The target was a DUF424 family protein from the archaeal class Thermoprotei, and the sequence used may represent a single domain of it. The binding site consisted mostly of strands and their connecting loops, with charged and polar side chains alongside hydrophobic ones.

Target sequence: MTNPLRCYYYPNIALSSTCIVVEERWCYVKVHRKGRDVLVAVCDEALLGREIQAGDLRLRVKEEFYGGVRVRVSEIASYLEEATIVNALGNDVVSELAKLIEVVMDAAVDIGGVLHVQLLLR

The binder was an antibody Fv with heavy (HC) and light (LC) variable domains.

Starting design: VH: QVQLQQSGPGLVKPSQTLSLTCGISGDSVNNDDVIWNWLRQSPSRGLEWLGRTYGDPSKPNDYAVSMKSRITINPDTSRNQFSLQLNSVTPEDTAVYYCARVQTEDGIIGPDNPKVWGRGTLVTVSS VL: QSVLTQPPSASGTPGQRVTISCSGSSSNIRSGIVNWYQQVPGKPPKLLIYYNNLRASGVSDRFSGSKSGTSASLAISGLQSEDEADYYCEAFDKSLNDNVFGGGTKLTVL

Predicted structure:
Amino acid sequence: MTNPLRCYYYPNIALSSTCIVVEERWCYVKVHRKGRDVLVAVCDEALLGREIQAGDLRLRVKEEFYGGVRVRVSEIASYLEEATIVNALGNDVVSELAKLIEVVMDAAVDIGGVLHVQLLLR
Amino acid sequence: QVQLQQSGPGLVKPSQTLSLTCGISGDSVNNDDVIWNWLRQSPSRGLEWLGRTYGDPSKPNDYAVSMKSRITINPDTSRNQFSLQLNSVTPEDTAVYYCARVQTEDGIIGPDNPKVWGRGTLVTVSS
Amino acid sequence: QSVLTQPPSASGTPGQRVTISCSGSSSNIRSGIVNWYQQVPGKPPKLLIYYNNLRASGVSDRFSGSKSGTSASLAISGLQSEDEADYYCEAFDKSLNDNVFGGGTKLTVL
């Protein structure tokens, strides 16, 4: 599954009408609060409702945990301001987190071909 | 509380079939949130995973590559149990055999993920 | 021999911190999930740590797990006599399509 493409024009680019295509990628974000913990669960849009397995680990991508608001992947940073823990599932959301949090590259694991990371942020 | 009750003979002759059963109380063998495993432990090989069956009958069993040609795991919903059959045993198959229950998790943060083990069954393969 | 390598023994005195290593490969520990088990003699293994560093229900916060590259580590702080047991690491190995275990580490509390 793919996100719709959008085309943006930058008027200061000389001599060419260059359309910079930015693929819109969507995800689900759900905030879980328990005591002092604020867990932000985020998953790629296409993963919700699917099952991923490696060995004894079977991850069902259920609405109860990941099925929150639908937002652009580029917007997940704002949800992390209060987060004490982030749980990210999917190549798009993990890649976006890697831009924001350096240790994501080392902490991510591969579950049945899908990247997953869980990090204590604060 | 989930409990696992193992049964089966403790002595098997070489070339015969080892058969063990794991009875389940406090859960159902067809629970689609659970994965049912067989493992064994011996001094020479340590702890080994043998295979698993799922609560979803449309999902085929997984077996260790080394065991694929000799192993069968069968769930039985009417008796609420699952069995292990290992064909053509040799003395190297002498071990304590364990069944185990793994509950799957939705999301990975902070949830209970208990693995419940049977007490183990010593199976000796000897003539 | 076991696919994952652990020291055969470890020891410490009460109150110490002890670490147990688990060495694997790119087909198991590096990209996958590591679990740790405690086995008291005469009993089945008990899950301590899953998903590299998460504690199983009812497990003391004295136990912690970590991994880096192709190696994983179990740490036990505030060592107590009841911690005397065998400890096993486990990971899923993609090339074998099997769960693989370490050979076990016998921890002695002096």
């Amino acid at each position: 599954m793919t996100n719709p493409l959008r085309c943006y024009y930058y008027p200061n680019i000389a001599l060419s009408s260059t359309c910079i295509v930015v693929e819109e990628r969507w995800c689900y974000v759900k905030v879980h609060r328990k005591g002092r913990d604020v867990l932000v669960a985020v998953c790629d849009e296409a993963l919700l409702g699917r099952e991923i397995q490696a060995g004894d680990l079977r991850l069902r991508v259920k609405e109860e945990f990941y099925g929150g608001v639908r937002v652009r992947v580029s917007e997940i940073a704002s949800y992390l301001e209060e987060a004490t823990i982030v749980n990210a599932l999917g190549n798009d959301v993990v890649s976006e987190l890697a831009k924001l949090i350096e240790v994501v590259m080392d902490a991510a694991v591969d579950i049945g071909g899908v990247l997953h990371v869980q990090l204590l942020l604060r | 509380q989930v409990q696992l009750q193992q049964s089966g003979p403790g002595l098997v002759k070489p070339s015969q079939t080892l058969s063990l059963t794991c009875g389940i109380s406090g859960d159902s063998v067809n629970n689609d949130d659970v994965i049912w495993n067989w493992l064994r432990q011996s001094p020479s090989r340590g702890l080994e995973w043998l295979g698993r069956t799922y609560g979803d009958p449309s999902k085929p069993n997984d077996y260790a590559v080394s065991m694929k040609s000799r192993i069968t795991i069968n769930p039985d919903t009417s008796r609420n149990q699952f069995s292990l059959q290992l064909n053509s045993v040799t003395p190297e198959d002498t071990a304590v055999y364990y069944c185990a229950r793994v509950q799957t998790e939705d999301g990975i943060i902070g949830p209970d993920n208990p693995k419940v083990w049977g007490r183990g069954t010593l199976v000796t393969v000897s003539s | 021999q076991s696919v994952l390598t652990q020291p055969p023994s470890a020891s410490g005195t009460p109150g110490q911190r002890v670490t147990i290593s688990c060495s694997g490969s790119s087909s198991n520990i590096r990209s996958g999930i590591v679990n740790w088990y405690q086995q008291v003699p005469g009993k089945p293994p008990k899950l301590l740590i899953y998903y590299n560093n998460l504690r199983a229900s009812g497990v003391s916060d004295r136990f912690s797990g970590s991994k880096s590259g192709t190696s994983a580590s179990l740490a036990i702080s505030g060592l107590q006599s009841e911690d005397e047991a065998d400890y096993y690491c486990e990971a899923f190995d993609k090339s074998l399509n099997d769960n693989v275990f370490g050979g076990g580490t016998k921890l002695t509390v002096l």

All structures were predicted, and each effect was inferred by comparing modelled interfaces, with nothing measured experimentally. Numbering runs sequentially along each chain and follows no antibody scheme. Binder residues carry the prefix HC or LC, and unprefixed residues belong to the target.

In the starting model, the HC loops engaged the target from E51 to K62, with charge pairs between HC D33 and R60 and between HC K115 and D56. The LC reached V109, D110 and H116. A script chose the substitutions and applied each set to the working design, the best found up to that point.

In step 1, following HC D32Q and LC F92Y, the target was predicted to be bound less well than by the starting design. HC D32 in CDR-H1 had formed a salt bridge with R60 and backbone hydrogen bonds with R58 and R60, while LC F92 in CDR-L3 had rested on A54 and G55. The variant could not be placed reliably. Removing a negative charge beside two target arginines was a plausible cause, although the substitutions were not separated.

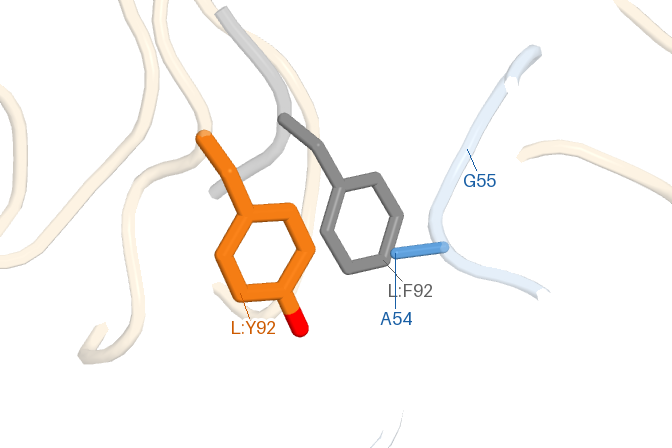
LC F92Y near target A54 and G55, with the variant overlaid on the earlier pose, the old side chain in gray, the new one in orange and target residues in blue. Each close-up shows one of several predicted models, with close polar atoms joined by dashes; only those that persist from model to model count as bonds in the text.

In step 2, the combination of HC R52H, HC T104D and HC G107W was harmful to predicted binding. HC R52 in CDR-H2 had lain against G55 and paired with D56. In CDR-H3, HC T104 had contacted R58, and HC G107 had grazed L59, R60, F65 and Y66. No dependable pose emerged. Histidine may have been too short to replace the arginine, or tryptophan too bulky for a position occupied by glycine.

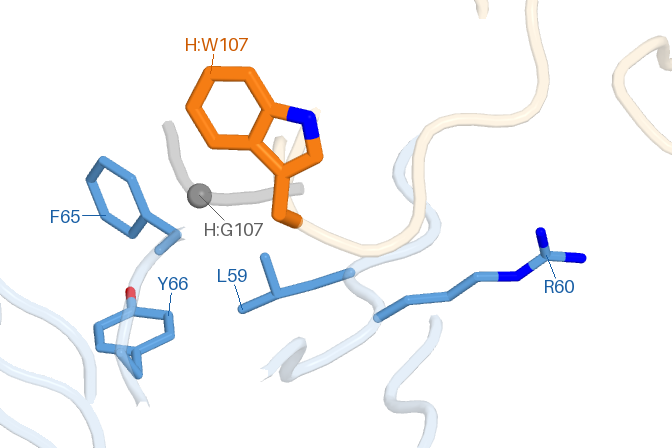
HC G107W overlaid on the earlier pose, with target L59, R60, F65 and Y66.

Step 3 evaluated HC R52Q with LC L54Y, and this binder was predicted to bind more weakly than the working design. Glutamine shortened and neutralized the side chain facing G55 and D56, while tyrosine enlarged a CDR-L2 residue that had only brushed Q118. The binding mode was again uncertain. Both variants lacking HC R52 had fared worse, which suggested, without proving, that arginine suited this target loop.

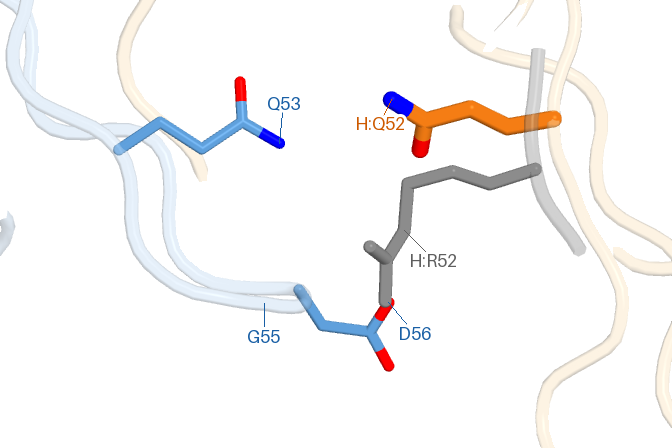
HC R52Q overlaid on the earlier pose, with target Q53, G55 and D56.

Step 4 introduced HC N37Q, LC G32K and LC Y51L, giving what was expected to be a looser binder than the working design. HC N37 had hydrogen-bonded to D56, and LC G32 had made slight contact with V109. LC Y51 in CDR-L2 had lain against V109 and H116 and hydrogen-bonded to the latter, a bond that a leucine side chain cannot make. Without a trustworthy model of the complex, that loss remained only one possible explanation.

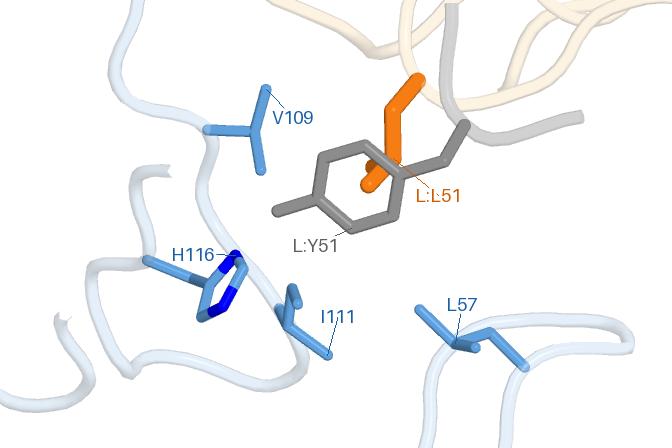
LC Y51L overlaid on the earlier pose, with target L57, V109, I111 and H116.

For step 5, HC I108Y with HC I109T, the prediction was much stronger binding. HC I108 had only skimmed F65, N87 and Q118, whereas the tyrosine settled against F65. HC T109 lost the backbone hydrogen bond to Q118 and retained little contact. Elsewhere, HC T104 gained a hydrogen bond to R58 and contact with R60. The HC N37 hydrogen bond to D56 disappeared, as did the salt bridges from HC R52 to D56 and from HC D106 to K62, although HC R52 now leaned against D56.

The new aromatic contact was the likeliest source of the gain, and these polar links appeared dispensable. Both substitutions were carried forward.

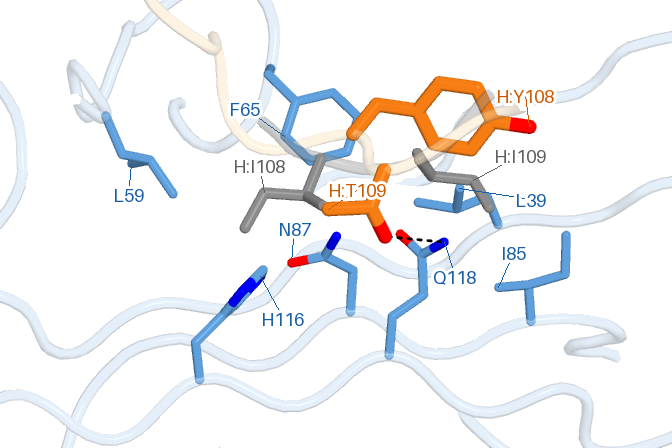
HC I108Y and HC I109T with target L39, L59, F65, I85, N87, H116 and Q118.

In step 6, following HC E105A, HC T109I and LC F92Y, the target was predicted to be bound better than by the working design. HC A105 kept the main-chain hydrogen bonds that the glutamate had made with R58 and R60, and its side-chain contact moved from L57 to L59. A methyl group probably suited this leucine-lined strand better than a carboxylate. Restoring HC I109 recovered the backbone bond to Q118 and added contact with H116, while LC Y92 covered A54 and G55 as phenylalanine had.

All three were retained. That LC F92Y was accepted here pointed to HC D32Q as the liability in step 1, although the backgrounds differed.

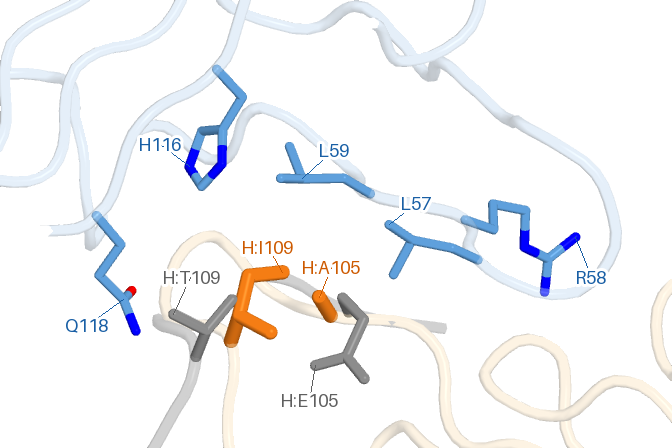
HC E105A and HC T109I with target L57, R58, L59, H116 and Q118.

In step 7, HC V102I, HC I109S and LC Y92D were together very harmful to predicted binding. HC V102 had touched D56, HC I109 had engaged H116 and Q118, and LC Y92 had covered A54 and G55. The variant had no reliable placement. Serine offered less nonpolar surface, but threonine had been tolerated there, so the added bulk and negative charge near D56 were also plausible causes.

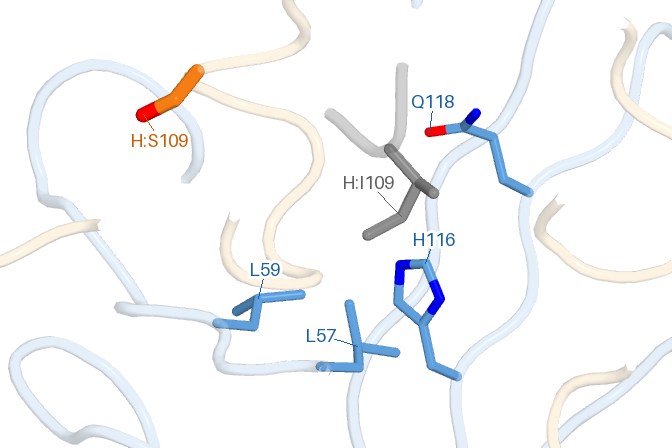
HC I109S overlaid on the earlier pose, with target L57, L59, H116 and Q118.

Step 8 evaluated HC T104E, HC G107Y and HC Y108A, and this binder was computed to bind far more weakly than the working design. All three lay in CDR-H3. HC T104 had hydrogen-bonded to R58 and lain along R58 to R60, the HC G107 backbone had bonded to N87, and HC Y108 had contacted L39, F65 and Q118. The complex could not be modelled with confidence. Removing one ring from its hydrophobic patch while forcing another into the glycine position probably disrupted the fit of the loop.

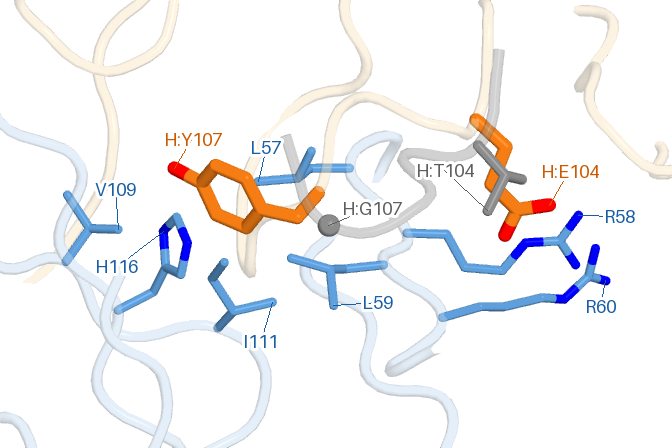
HC G107Y and HC T104E overlaid on the earlier pose, with target L57, R58, L59, R60, V109, I111 and H116.

Step 9 introduced HC K59V and HC G107S, giving what was expected to be a much looser binder. HC K59 in CDR-H2 had formed a salt bridge with E51 and a hydrogen bond with Q53, and HC G107 had bonded to N87. Neither replacement touched the target consistently, and HC A105 lost contact with L59. Valine lacked the reach and polarity of lysine, and even serine may have disturbed a backbone conformation that depended on glycine.

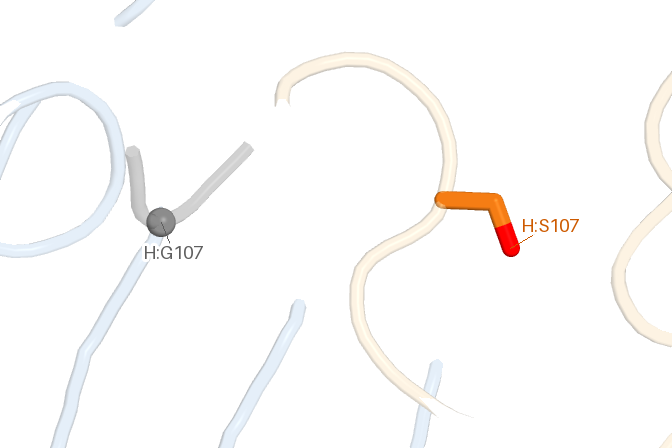
HC G107S, with the old binder overlaid on the new pose and no target residue near enough to be drawn.

For step 10, HC K59R with LC L54F, the prediction was stronger binding. HC R59 kept the hydrogen bond to Q53 but lost the salt bridge with E51, and it sat near the like-charged R58. LC F54 spread across Q118, L119 and L120, where leucine had hardly reached Q118. LC Y51 exchanged contact with V109 for V117 and gained a bond to the Q118 backbone, while HC I109 replaced LC I33 against L57.

Broader coverage of this partly hydrophobic strand explained the gain more readily than the arginine did, though neither was tested alone. Both entered the working design.

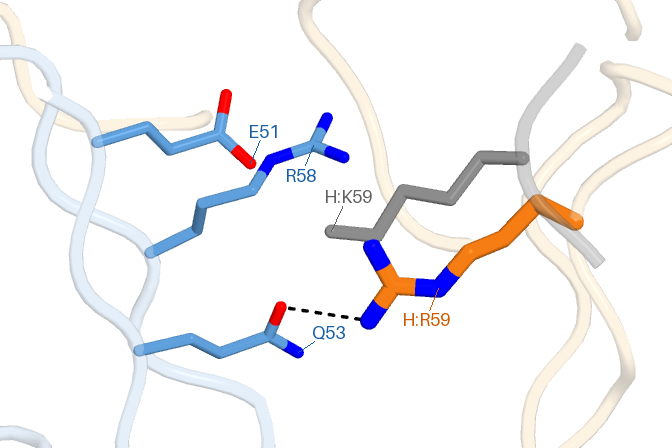
HC K59R with target E51, Q53 and R58.

In step 11, following HC Y54N and LC Y51S, the target was predicted to be bound far less well. HC Y54 in CDR-H2 had hydrogen-bonded to Q53. LC Y51 had lain along H116, V117 and Q118, bonding to the H116 side chain and to the backbone of H116 and Q118. No credible pose was obtained. As in step 4, a smaller residue at LC position 51 accompanied a decline, suggesting that both the ring and its far-reaching hydroxyl mattered.

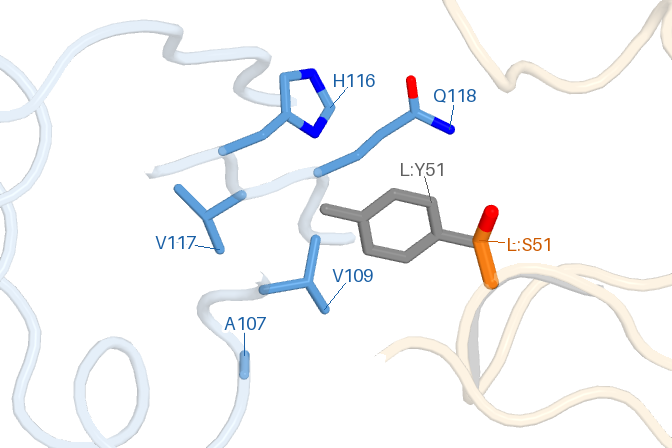
LC Y51S overlaid on the earlier pose, with target A107, V109, H116, V117 and Q118.

In step 12, pairing HC I109P with LC F54L was very harmful to predicted binding. HC I109 had contacted L57 and H116 and bonded to Q118, and LC F54 had covered Q118 to L120. Neither replacement maintained contact. Although LC I33 regained L57, HC A105 left L59, and LC Y51 lost V117 and its bond to the H116 backbone. Proline lacks an amide hydrogen and restricts the main chain, so it may have distorted CDR-H3 while leucine uncovered the neighboring target strand.

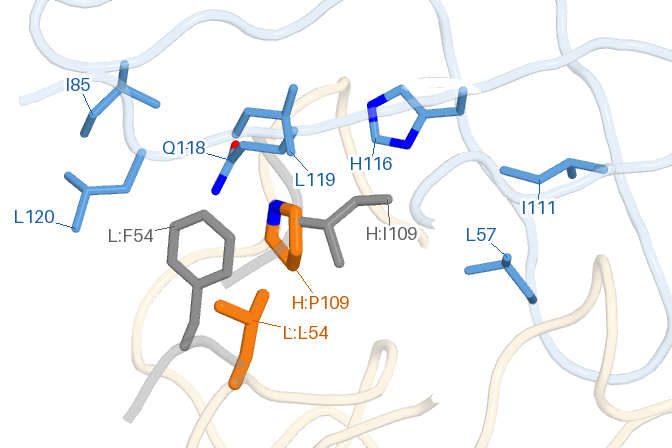
HC I109P and LC F54L with target L57, I85, I111, H116, Q118, L119 and L120.

Step 13 evaluated HC Y54E with LC Y92R, and this binder was predicted to bind about as strongly as the working design, which remained unchanged. HC E54 traded the hydrogen bond to Q53 for a salt bridge with R58. LC R92 kept contact with A54 but not G55, and LC E90 no longer sat close to the like-charged D56. LC Y51 regained V109, whereas HC R59 lost Q53 and HC I109 lost L57. Better charge matching seemed to offset the lost contacts, and neither of the replaced tyrosines appeared essential.

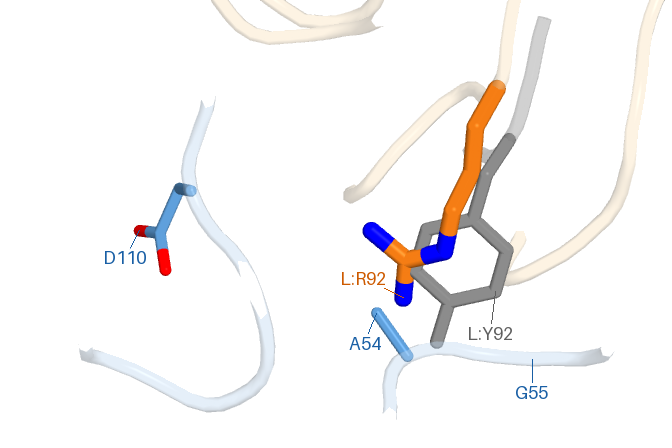
LC Y92R with target A54, G55 and D110.

Step 14 introduced HC G107I and LC F54L, giving what was expected to be a much looser binder. HC I107 reached L59, V61 and Y66 but gave up the backbone bond to N87. HC D32 and HC A105 both lost backbone bonds to R60, and HC A105 also lost L59. LC L54 touched only Q118. The isoleucine apparently gained its hydrophobic contacts by displacing the loop from the target strand, although the smaller LC side chain may have shared responsibility.

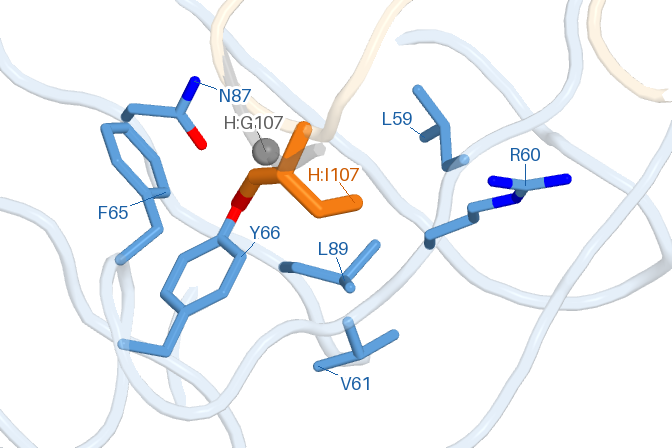
HC G107I with target L59, R60, V61, F65, Y66, N87 and L89.

For step 15, HC D33Y with HC R52Y and LC F54S, the prediction was weaker binding. HC Y33 lay against R60 without the former salt bridge, which HC D32 now supplied. HC Y52 kept contact with D56, lost G55 and bonded to Q53 in place of HC R59, which now sat near the like-charged R60. HC Y54 gained contact with R58. LC S54 made no persistent contact, and LC Y51 lost V117 and its bond to the Q118 backbone. The HC changes seemed partly compensated, leaving the uncovered target strand as a likely cost.

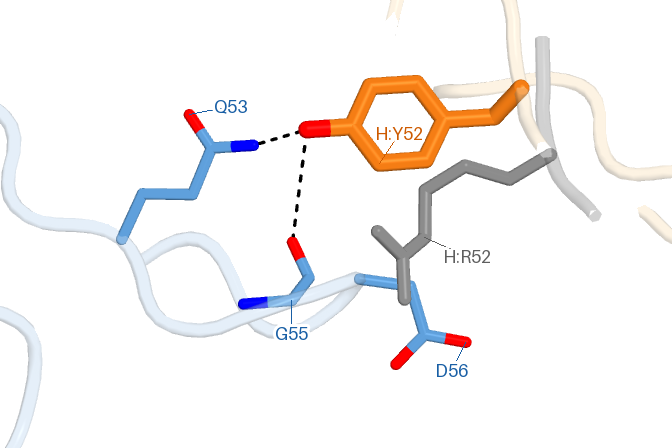
HC R52Y with target Q53, G55 and D56.

The best design overall came from step 10 and differed from the start by HC K59R, HC E105A, HC I108Y, LC L54F and LC F92Y. Its interface was modelled with confidence, and it was predicted to bind far better than the starting design.

Final design: VH: QVQLQQSGPGLVKPSQTLSLTCGISGDSVNNDDVIWNWLRQSPSRGLEWLGRTYGDPSRPNDYAVSMKSRITINPDTSRNQFSLQLNSVTPEDTAVYYCARVQTADGYIGPDNPKVWGRGTLVTVSS VL: QSVLTQPPSASGTPGQRVTISCSGSSSNIRSGIVNWYQQVPGKPPKLLIYYNNFRASGVSDRFSGSKSGTSASLAISGLQSEDEADYYCEAYDKSLNDNVFGGGTKLTVL

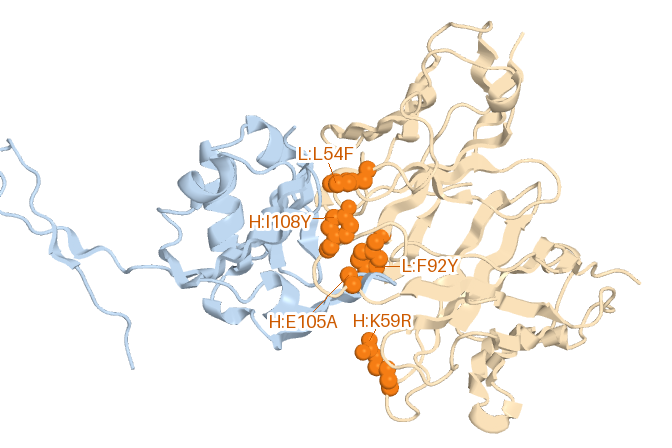
The whole final complex, with the target in pale blue, the binder in pale orange and side chains that differ from the start as orange spheres.

Although no substitution was tested alone, the predictions favored a binder that held two target strands through backbone hydrogen bonds and covered the adjoining hydrophobic surface. Along R58 to R60, they favored a compact CDR-H3, with threonine at HC 104, alanine at HC 105 and glycine at HC 107, followed by an aromatic residue at HC 108 against L39 and F65. Along H116 to L120, they favored isoleucine at HC 109, a hydrogen-bonding tyrosine at LC 51 and phenylalanine at LC 54.

Around this core, the preferred designs kept aspartates at HC 32 and HC 33 near R60, arginine at HC 52 and lysine at HC 115 near D56, lysine at LC 94 near D110, and a long polar side chain at HC 59 near Q53. HC 54 and LC 92 jointly tolerated charges complementary to the nearby target residues. The predictions argued against any side chain at HC 107, proline at HC 109, aspartate at LC 92, and smaller replacements for the rings at HC 108, LC 51 and LC 54. Individual salt bridges appeared more expendable than backbone pairing and aromatic coverage.